The starting design is a 124-residue nanobody that sits against a NUDIX domain-containing protein from Halobaculum, touching it with all three binding loops, CDR1, CDR2 and CDR3. Every structure and binding outcome here is computed, and none has been measured in an experiment.

Target sequence: MADSYVVNVDAAVYRLRDGDPEYLLIERGAEEEHAGGTLGLPGGTMEAAPGDSDPIESTVRRELMEEVAVEVDGVRVVTSGVFELDTGEPCLNVVCLAEHATGDPYPATPDEVAAVGWYTLDRVADDEDVPGFTRGHVEAAEAKRSRID

Starting nanobody: QVQLVESVGGLVQPGDSLRLSCAASGPSFYLDIVAWFRQVPGKEREFVSHINFKGTTDYADSVEGRFTISRDSAKRTVYLQMNTLAPEDTAAYYCAAAPGFANLRNNPRAAQSWGQGTLVTVSS

A model of the two together, with the target as the first chain:
Amino acid sequence: MADSYVVNVDAAVYRLRDGDPEYLLIERGAEEEHAGGTLGLPGGTMEAAPGDSDPIESTVRRELMEEVAVEVDGVRVVTSGVFELDTGEPCLNVVCLAEHATGDPYPATPDEVAAVGWYTLDRVADDEDVPGFTRGHVEAAEAKRSRID
Amino acid sequence: QVQLVESVGGLVQPGDSLRLSCAASGPSFYLDIVAWFRQVPGKEREFVSHINFKGTTDYADSVEGRFTISRDSAKRTVYLQMNTLAPEDTAAYYCAAAPGFANLRNNPRAAQSWGQGTLVTVSS
């Protein structure tokens, strides 16, 4: 059993259009994915130092600005899980829910993000480029979002 | 957690074919990567094949050209078609699943779930 974890944070960013939620998905860069792109949540590795507070929220905000140039409100943890990195290190993956506040999203770091867009729940469920991992996290985020309202 | 159940293996003759299945139940998002491994008693578990959610496949050199992995997403089932079986293919076969783009070939510990295994015996 490992004594420490690398922490990754993903953000399920939503907006409401006529009362219906849409979620922000990114297409990952080609070096790690096949042609046609794989859709996922924006996010990245948590970088925190002793003395920092709210490192999950600050990571969400930093990664969103870096990757897609948006600001959000109300960052909340939705779910977490463990997987193992290719380095052999265990990784705690934390998925958060957040409401879009400002900014029109675009690929702000094009080497890492090839495209970004707003997806309806039906499109998330049906789009062949959405892996089950992403779909499951959006579904968990939506379940939490709907209970908050 | 997804639960994985392998089909019953069997005893076959050299040159025969056998098809294994790996059926999933429970939450499905862990099924982005499904792999087959095999293990001979007293030896380390070895990679056989994997398939990702887009249908991209990979094979161990020892089985390439003889084994084919495929997926039926509607049935939540992955198959391993094993042709031209030889005595060295005798092993317990396990399926494993992981979310995302986990590289189960190089990092089997990334698997989130494993089947119980099924024995395939190719007579010598």

Residues are numbered sequentially along each chain, without an antibody numbering scheme. The binder's Phe29, Asp32 and Pro99 gather around the target's Pro131, Gly132 and Phe133, where a loop runs into a helix. In CDR2, Phe53 and Lys54 meet the target loops carrying Thr38 and Asp129. From CDR3, Phe101 rests on target Thr38, Asn107 hydrogen-bonds to the backbone of target Leu85, and Arg109 pairs with target Glu84. Each mutant is made from the best binder so far, called the parent, and compared with it.

Lys54 in CDR2 forms a salt bridge with target Asp129 and a hydrogen bond to the backbone of target Gly37. Would you expect valine in place of Lys54 to loosen the binder's hold?

Prediction: Yes, it loosens, and the mutant has no reliable modelled position on the target. Valine's short, uncharged side chain can make neither polar interaction, which probably explains the loss.

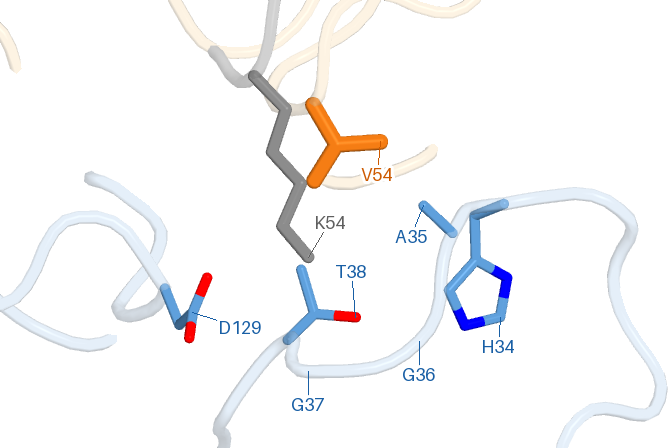
Valine (orange) in place of Lys54 (gray), with target residues including Gly37, Thr38 and Asp129 in blue. In every panel, a dashed line is a polar contact in that particular model; the text follows the consensus of the predictions, so the two can differ.

Asn52 in CDR2 only grazes target His34. Would glycine in place of Asn52 be a gain or a loss for binding?

Prediction: A loss, with no convincing bound arrangement. So faint a contact hardly explains this, though glycine may make the loop too flexible to position its neighbours.

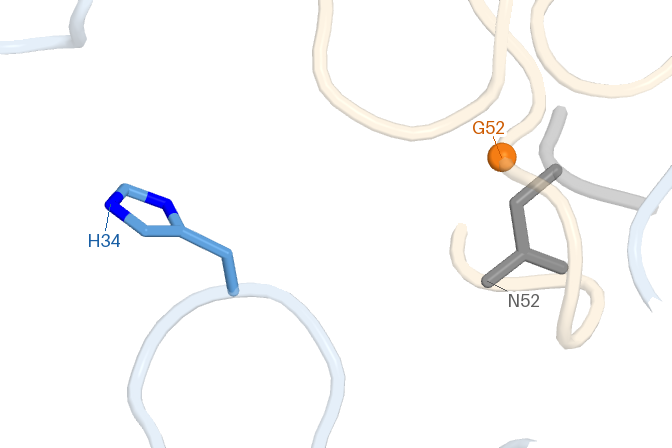
Glycine in place of Asn52, with target His34.

Phe53 in CDR2 lies against the target's Thr38, Asp129, Val130 and Pro131. What is the expected outcome of glutamine in place of Phe53?

Prediction: Probably diminished binding, and the binder's placement becomes uncertain. A flexible, polar amide is likely a poor substitute for a broad ring lying against proline and the nonpolar parts of nearby residues.

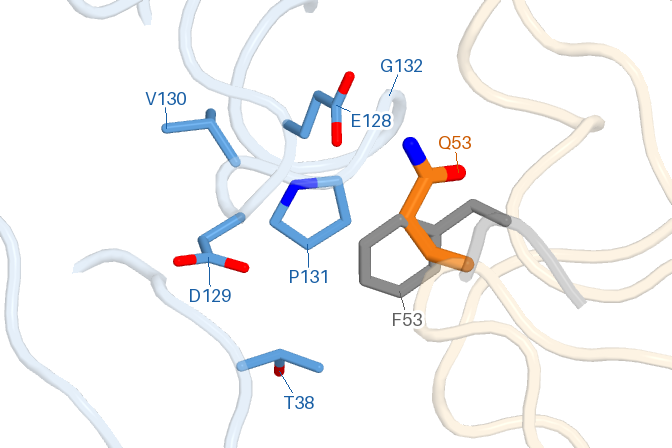
Glutamine in place of Phe53, with target Thr38 and Glu128 through Gly132.

Phe29 in CDR1 rests on the target helix at Gly132, Phe133 and Gly136. Would you expect glutamate in place of Phe29 to loosen the hold?

Prediction: No, it tightens it, and this mutant becomes the parent. Glu29 keeps contact with target Phe133 and Gly136 but leaves Gly132. Meanwhile the binder's Phe101 trades target Thr38 for Phe83 and Phe133. The benefit may come from this new aromatic cluster, or from glutamate better suiting a partly wet edge of the interface.

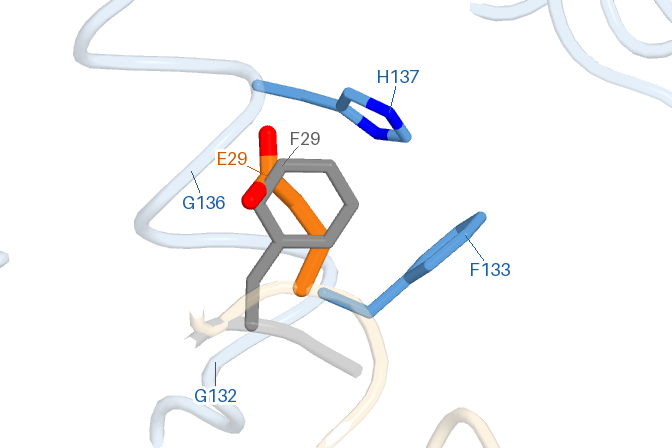
Glutamate in place of Phe29, with target Gly132, Phe133, Gly136 and His137.

Asp32 in CDR1 sits against target Pro131 and Gly132 and hydrogen-bonds to the backbone of Gly132 and Phe133. Would tyrosine in place of Asp32 be a gain or a loss?

Prediction: A large loss, leaving no dependable picture of the complex. The first turn of a helix exposes backbone NH groups, which suit a compact, negatively charged partner. Aspartate probably caps the target helix in this way, and bulky, neutral tyrosine would struggle to do so.

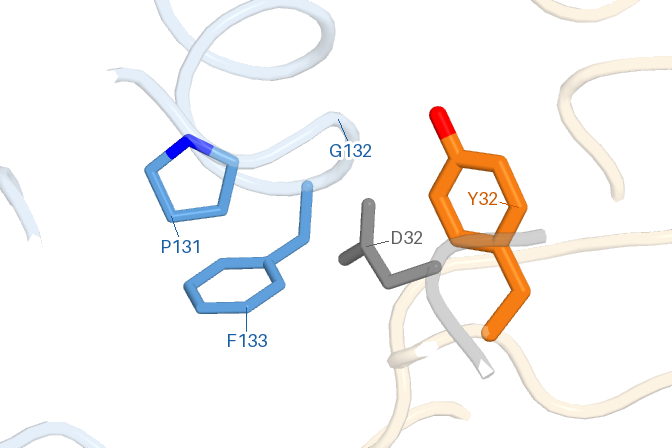
Tyrosine in place of Asp32, with target Pro131, Gly132 and Phe133.

Ser28 in CDR1 just brushes target Gly132 and Phe133. What is the expected outcome of phenylalanine in place of Ser28?

Prediction: Probably diminished binding, with no clear docking position. Serine's slight contacts offer little explanation, but a large ring might crowd the helix or reshape CDR1.

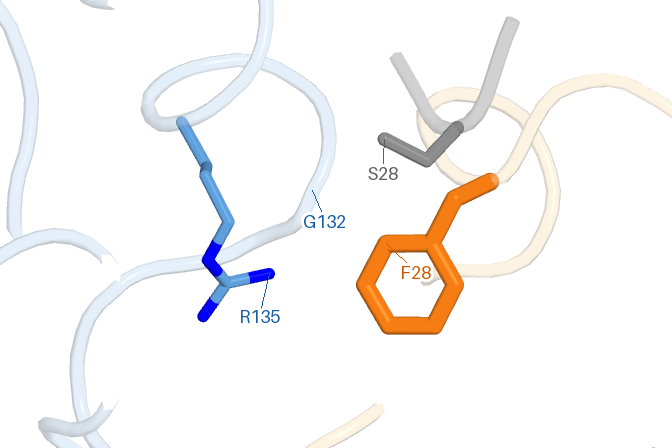
Phenylalanine in place of Ser28, with target Gly132 and Arg135.

In the parent, Tyr30 of CDR1 leans on target Phe133. Would you expect tryptophan in place of Tyr30 to loosen the hold?

Prediction: Yes, it loosens, and the mutant cannot be placed with confidence. Being aromatic seems insufficient here, perhaps because the double ring does not fit the space that tyrosine occupies.

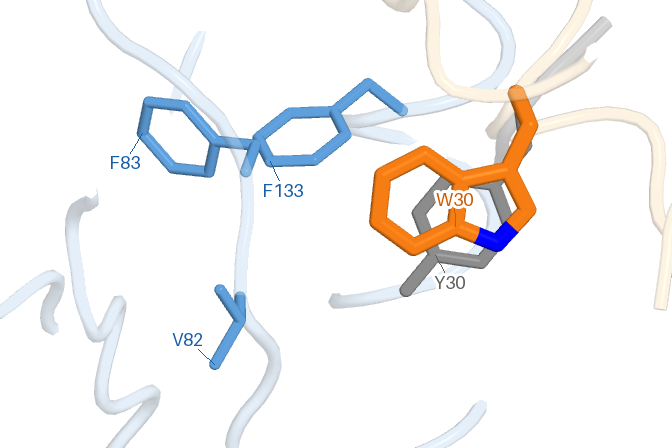
Tryptophan in place of Tyr30, with target Val82, Phe83 and Phe133.

Would serine in place of Tyr30, a much smaller side chain at that same contact with target Phe133, be a gain or a loss?

Prediction: A large loss, again without a well-defined complex. Serine retains a hydroxyl but gives up the ring. Together, the two mutants suggest that an oversized ring is less harmful here than none at all.

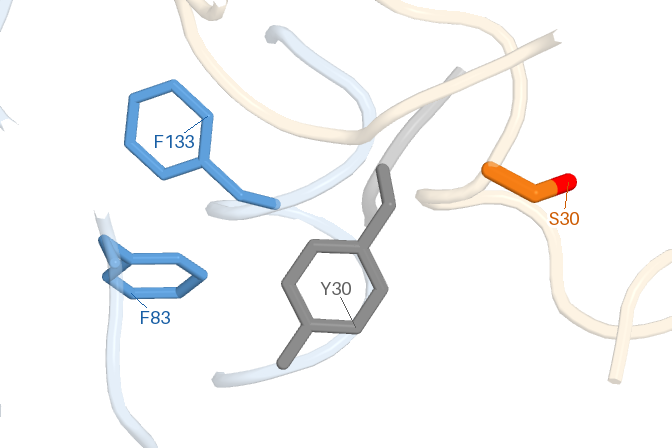
Serine in place of Tyr30, with target Phe83 and Phe133.

Asn103 in CDR3 makes only glancing contact with target Asp86. What is the expected outcome of glutamine in place of Asn103?

Prediction: Probably much diminished binding, and no trustworthy placement emerges. The contacts do not explain why one extra methylene group costs so much. Asparagine may help maintain the shape of CDR3.

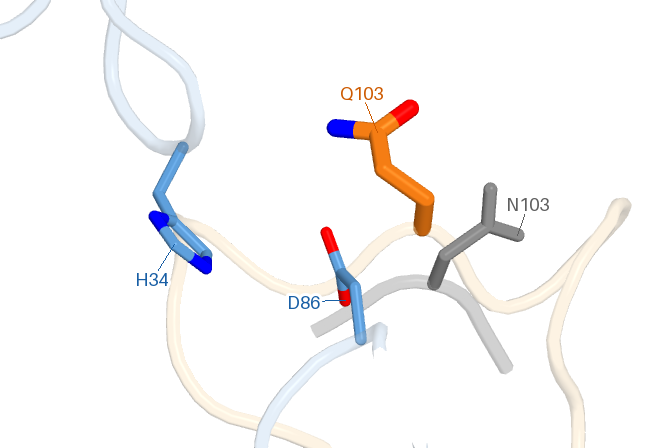
Glutamine in place of Asn103, with target His34 and Asp86.

The binder's Asp32 hydrogen-bonds to the target backbone at Gly132 and Phe133. Would you expect serine in place of Asp32, which keeps the position small and polar, to loosen the hold?

Prediction: Yes, it loosens greatly, and how the mutant would sit is unclear. Excess bulk therefore cannot be the only way to harm this site. A short, neutral hydroxyl probably cannot reproduce what the carboxylate does.

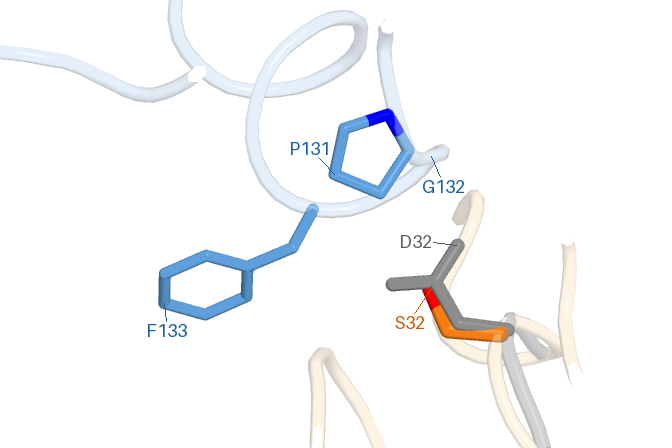
Serine in place of Asp32, laid onto the parent's pose, with target Pro131, Gly132 and Phe133.

Gly100 in CDR3 scarcely reaches target His34. Would tyrosine in place of Gly100 be a gain or a loss?

Prediction: A large gain, and the new parent carries both Glu29 and Tyr100. The tyrosine nestles against the target's Thr38, Pro131 and Phe133. Elsewhere, binder Glu29 gains contact with target His137, while the backbone of binder Phe101 loses a hydrogen bond to target His34. The ring probably fills space that glycine left empty, burying enough surface to outweigh the lost bond.

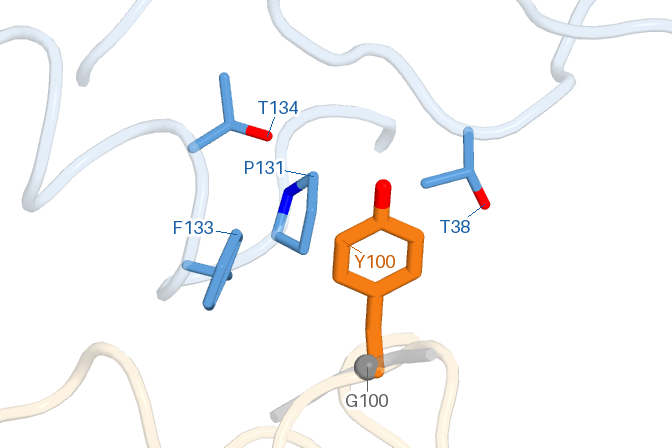
Tyrosine in place of Gly100, with target Thr38, Pro131, Phe133 and Thr134.

In this parent, Gln112 of CDR3 hydrogen-bonds to the backbone of target Val82. What is the expected outcome of arginine in place of Gln112?

Prediction: Probably diminished binding. Arginine only skims target Val82, and the binder's Tyr30 loses its contact with target Phe133. The longer, charged side chain may disturb nearby packing, so the missing hydrogen bond need not be the cause.

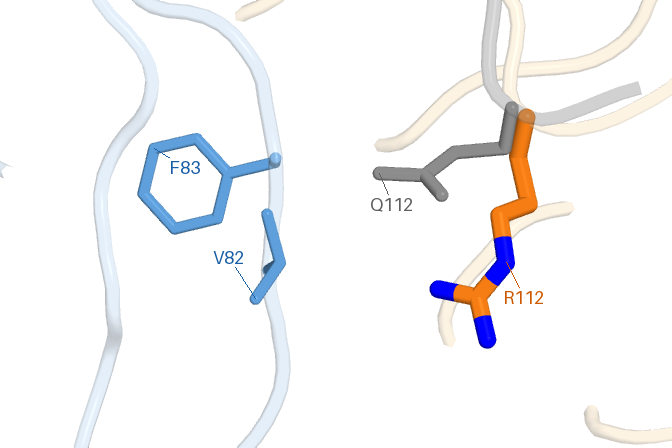
Arginine in place of Gln112, with target Val82 and Phe83.

Pro99 in CDR3 presses against target Phe133. Would you expect leucine in place of Pro99 to loosen the hold?

Prediction: Yes, it loosens, although leucine reaches both Phe83 and Phe133 on the target. Binder Gln112 also gains contact with target Phe83, but loses its hydrogen bond to Val82, and the binder's Tyr30 and Phe101 both come away from target Phe133. Compact, rigid proline probably lets the surrounding rings settle in a way that leucine does not.

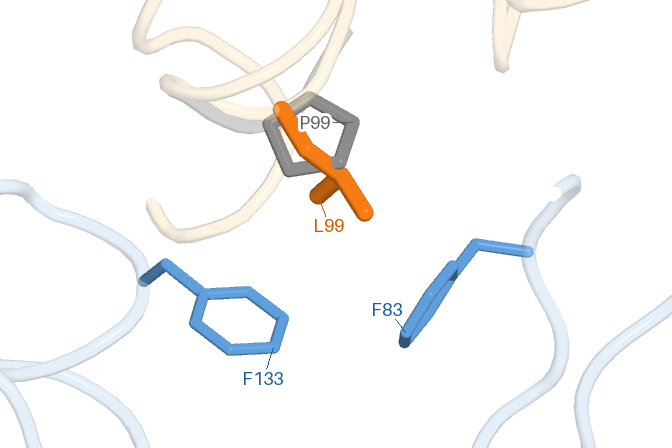
Leucine in place of Pro99, with target Phe83 and Phe133.

The binder's Phe53 still covers target Thr38, Asp129, Val130 and Pro131. Would arginine in place of Phe53, bringing a positive charge to this acidic loop, be a gain or a loss?

Prediction: A large loss. On the target, arginine hydrogen-bonds to Thr38 and the backbone of Glu128 and lies along Asp129 and Pro131, but it leaves Val130 and forms no salt bridge. The new bonds apparently do not repay the loss of the ring and the cost of stripping water from a charged group.

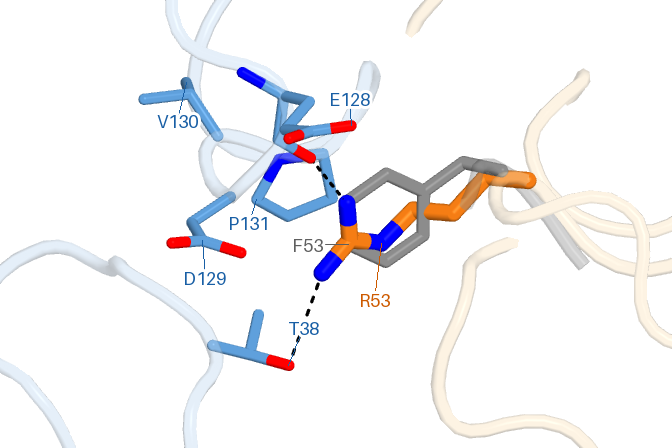
Arginine in place of Phe53, with target Thr38 and Glu128 through Pro131.

What is the expected outcome of threonine in place of Gln112, shortening the CDR3 side chain that bonds to the backbone of target Val82?

Prediction: Probably unchanged binding, and the parent keeps glutamine. Threonine makes no lasting contact with the target, so the hydrogen bond appears dispensable. This supports the idea that arginine's size or charge causes the loss at this position.

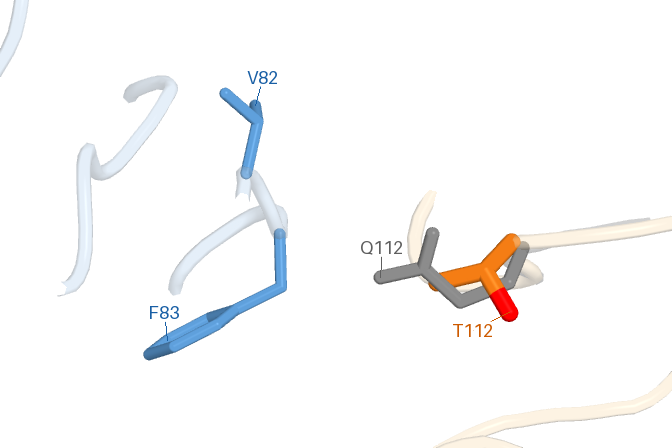
Threonine in place of Gln112, with target Val82 and Phe83.

Would you expect histidine in place of Phe53, a different ring at the contact with target Thr38 and Asp129 through Pro131, to loosen the hold?

Prediction: Yes, it loosens. Histidine stays against target Thr38 and Pro131 but loses Asp129 and Val130. As with glutamine and arginine, a more polar side chain seems to cover this patch less well than a hydrophobic phenyl ring.

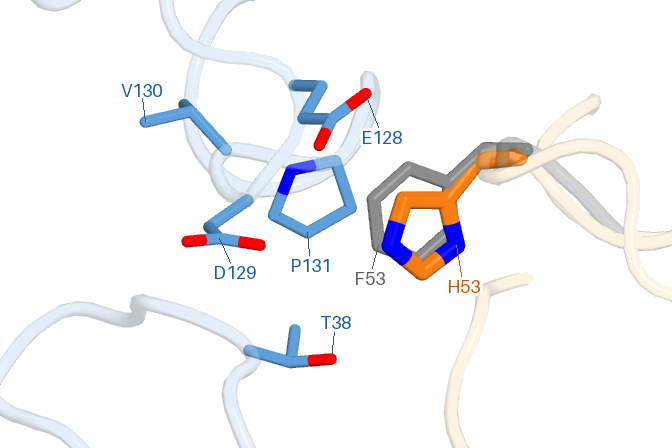
Histidine in place of Phe53, with target Thr38 and Glu128 through Pro131.

Arg109 in CDR3 forms a salt bridge with target Glu84. Would lysine in place of Arg109 be a gain or a loss?

Prediction: Neither one, and the parent keeps arginine. Lysine makes only marginal contact with target Glu84. The close pairing probably adds little, as is common for salt bridges exposed to water, though the retained positive charge could still matter.

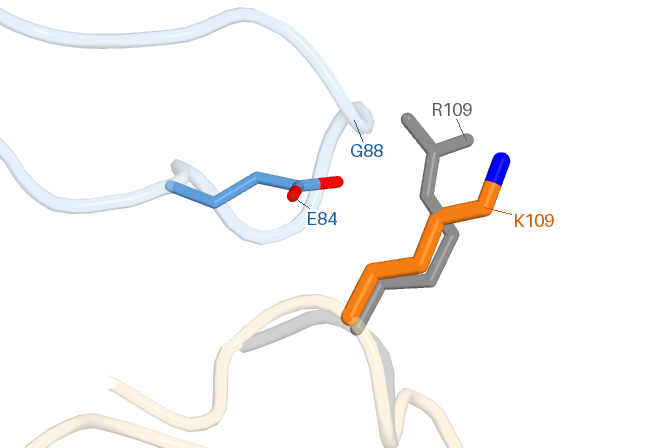
Lysine in place of Arg109, with target Glu84 and Gly88.

What is the expected outcome of asparagine in place of Asp32, which keeps the shape but removes the charge of the side chain bonded to the backbone of target Gly132 and Phe133?

Prediction: Probably much diminished binding, with no credible bound position. Since even this close mimic fares badly, as tyrosine and serine do, the start of the target helix likely calls for the carboxylate itself, with its negative charge and two accepting oxygens.

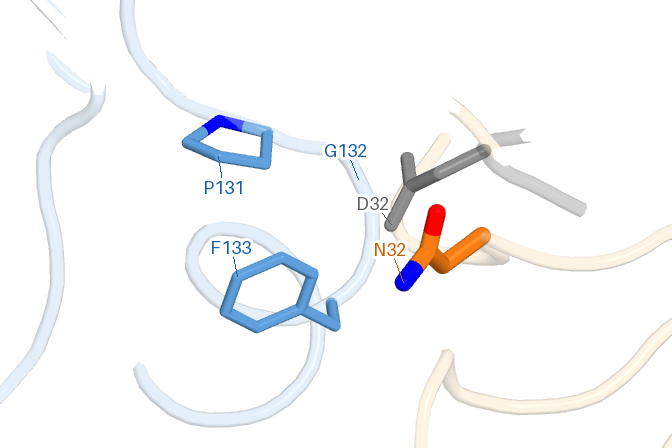
Asparagine in place of Asp32, with target Pro131, Gly132 and Phe133.

The best design overall carries two mutations, glutamate in place of Phe29 and tyrosine in place of Gly100. It is predicted to bind far better than the starting design, and its interface is modelled with confidence.

Final nanobody: QVQLVESVGGLVQPGDSLRLSCAASGPSEYLDIVAWFRQVPGKEREFVSHINFKGTTDYADSVEGRFTISRDSAKRTVYLQMNTLAPEDTAAYYCAAAPYFANLRNNPRAAQSWGQGTLVTVSS

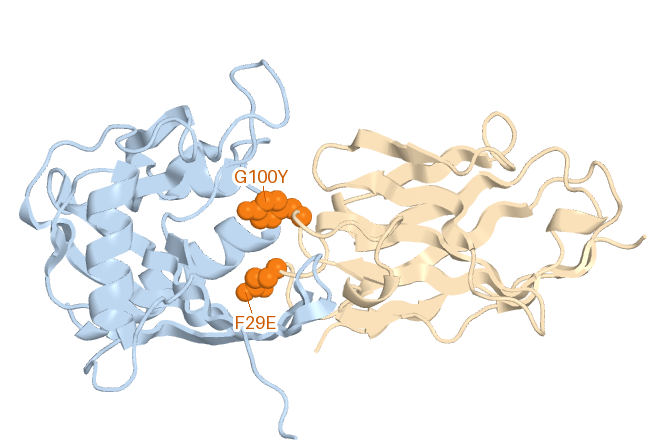
The whole final complex, with the target in pale blue, the binder in pale orange, and the binder's Glu29 and Tyr100 side chains as orange spheres.

Against this target, the predictions favor a binder that encloses the stretch from Pro131 to Phe133. They favor aspartate at binder position 32, bonded to the backbone where the helix begins, and a cluster of rings around target Phe133, supplied by Tyr30, Pro99, Tyr100 and Phe101. Tyr100, which also reaches target Thr38 and Pro131, brings the largest predicted gain. Along the helix, binder position 29 does better with glutamate than with phenylalanine. In CDR2, the preference is for a hydrophobic ring at 53 and a lysine at 54 that pairs with target Asp129. The polar contacts from binder positions 109 and 112 to the target's strand seem less important, since lysine and threonine, respectively, are tolerated there.

The predictions argue against removing the charge at binder position 32, putting polar side chains at 53, using valine at 54, resizing the side chain at 30, or adding bulk at 28, 99 or 112. They also favor keeping the binder's Asn52 and Asn103, which appear to matter despite hardly touching the target. New contacts seem to help most when they fill open space and leave the packing around target Phe133 intact.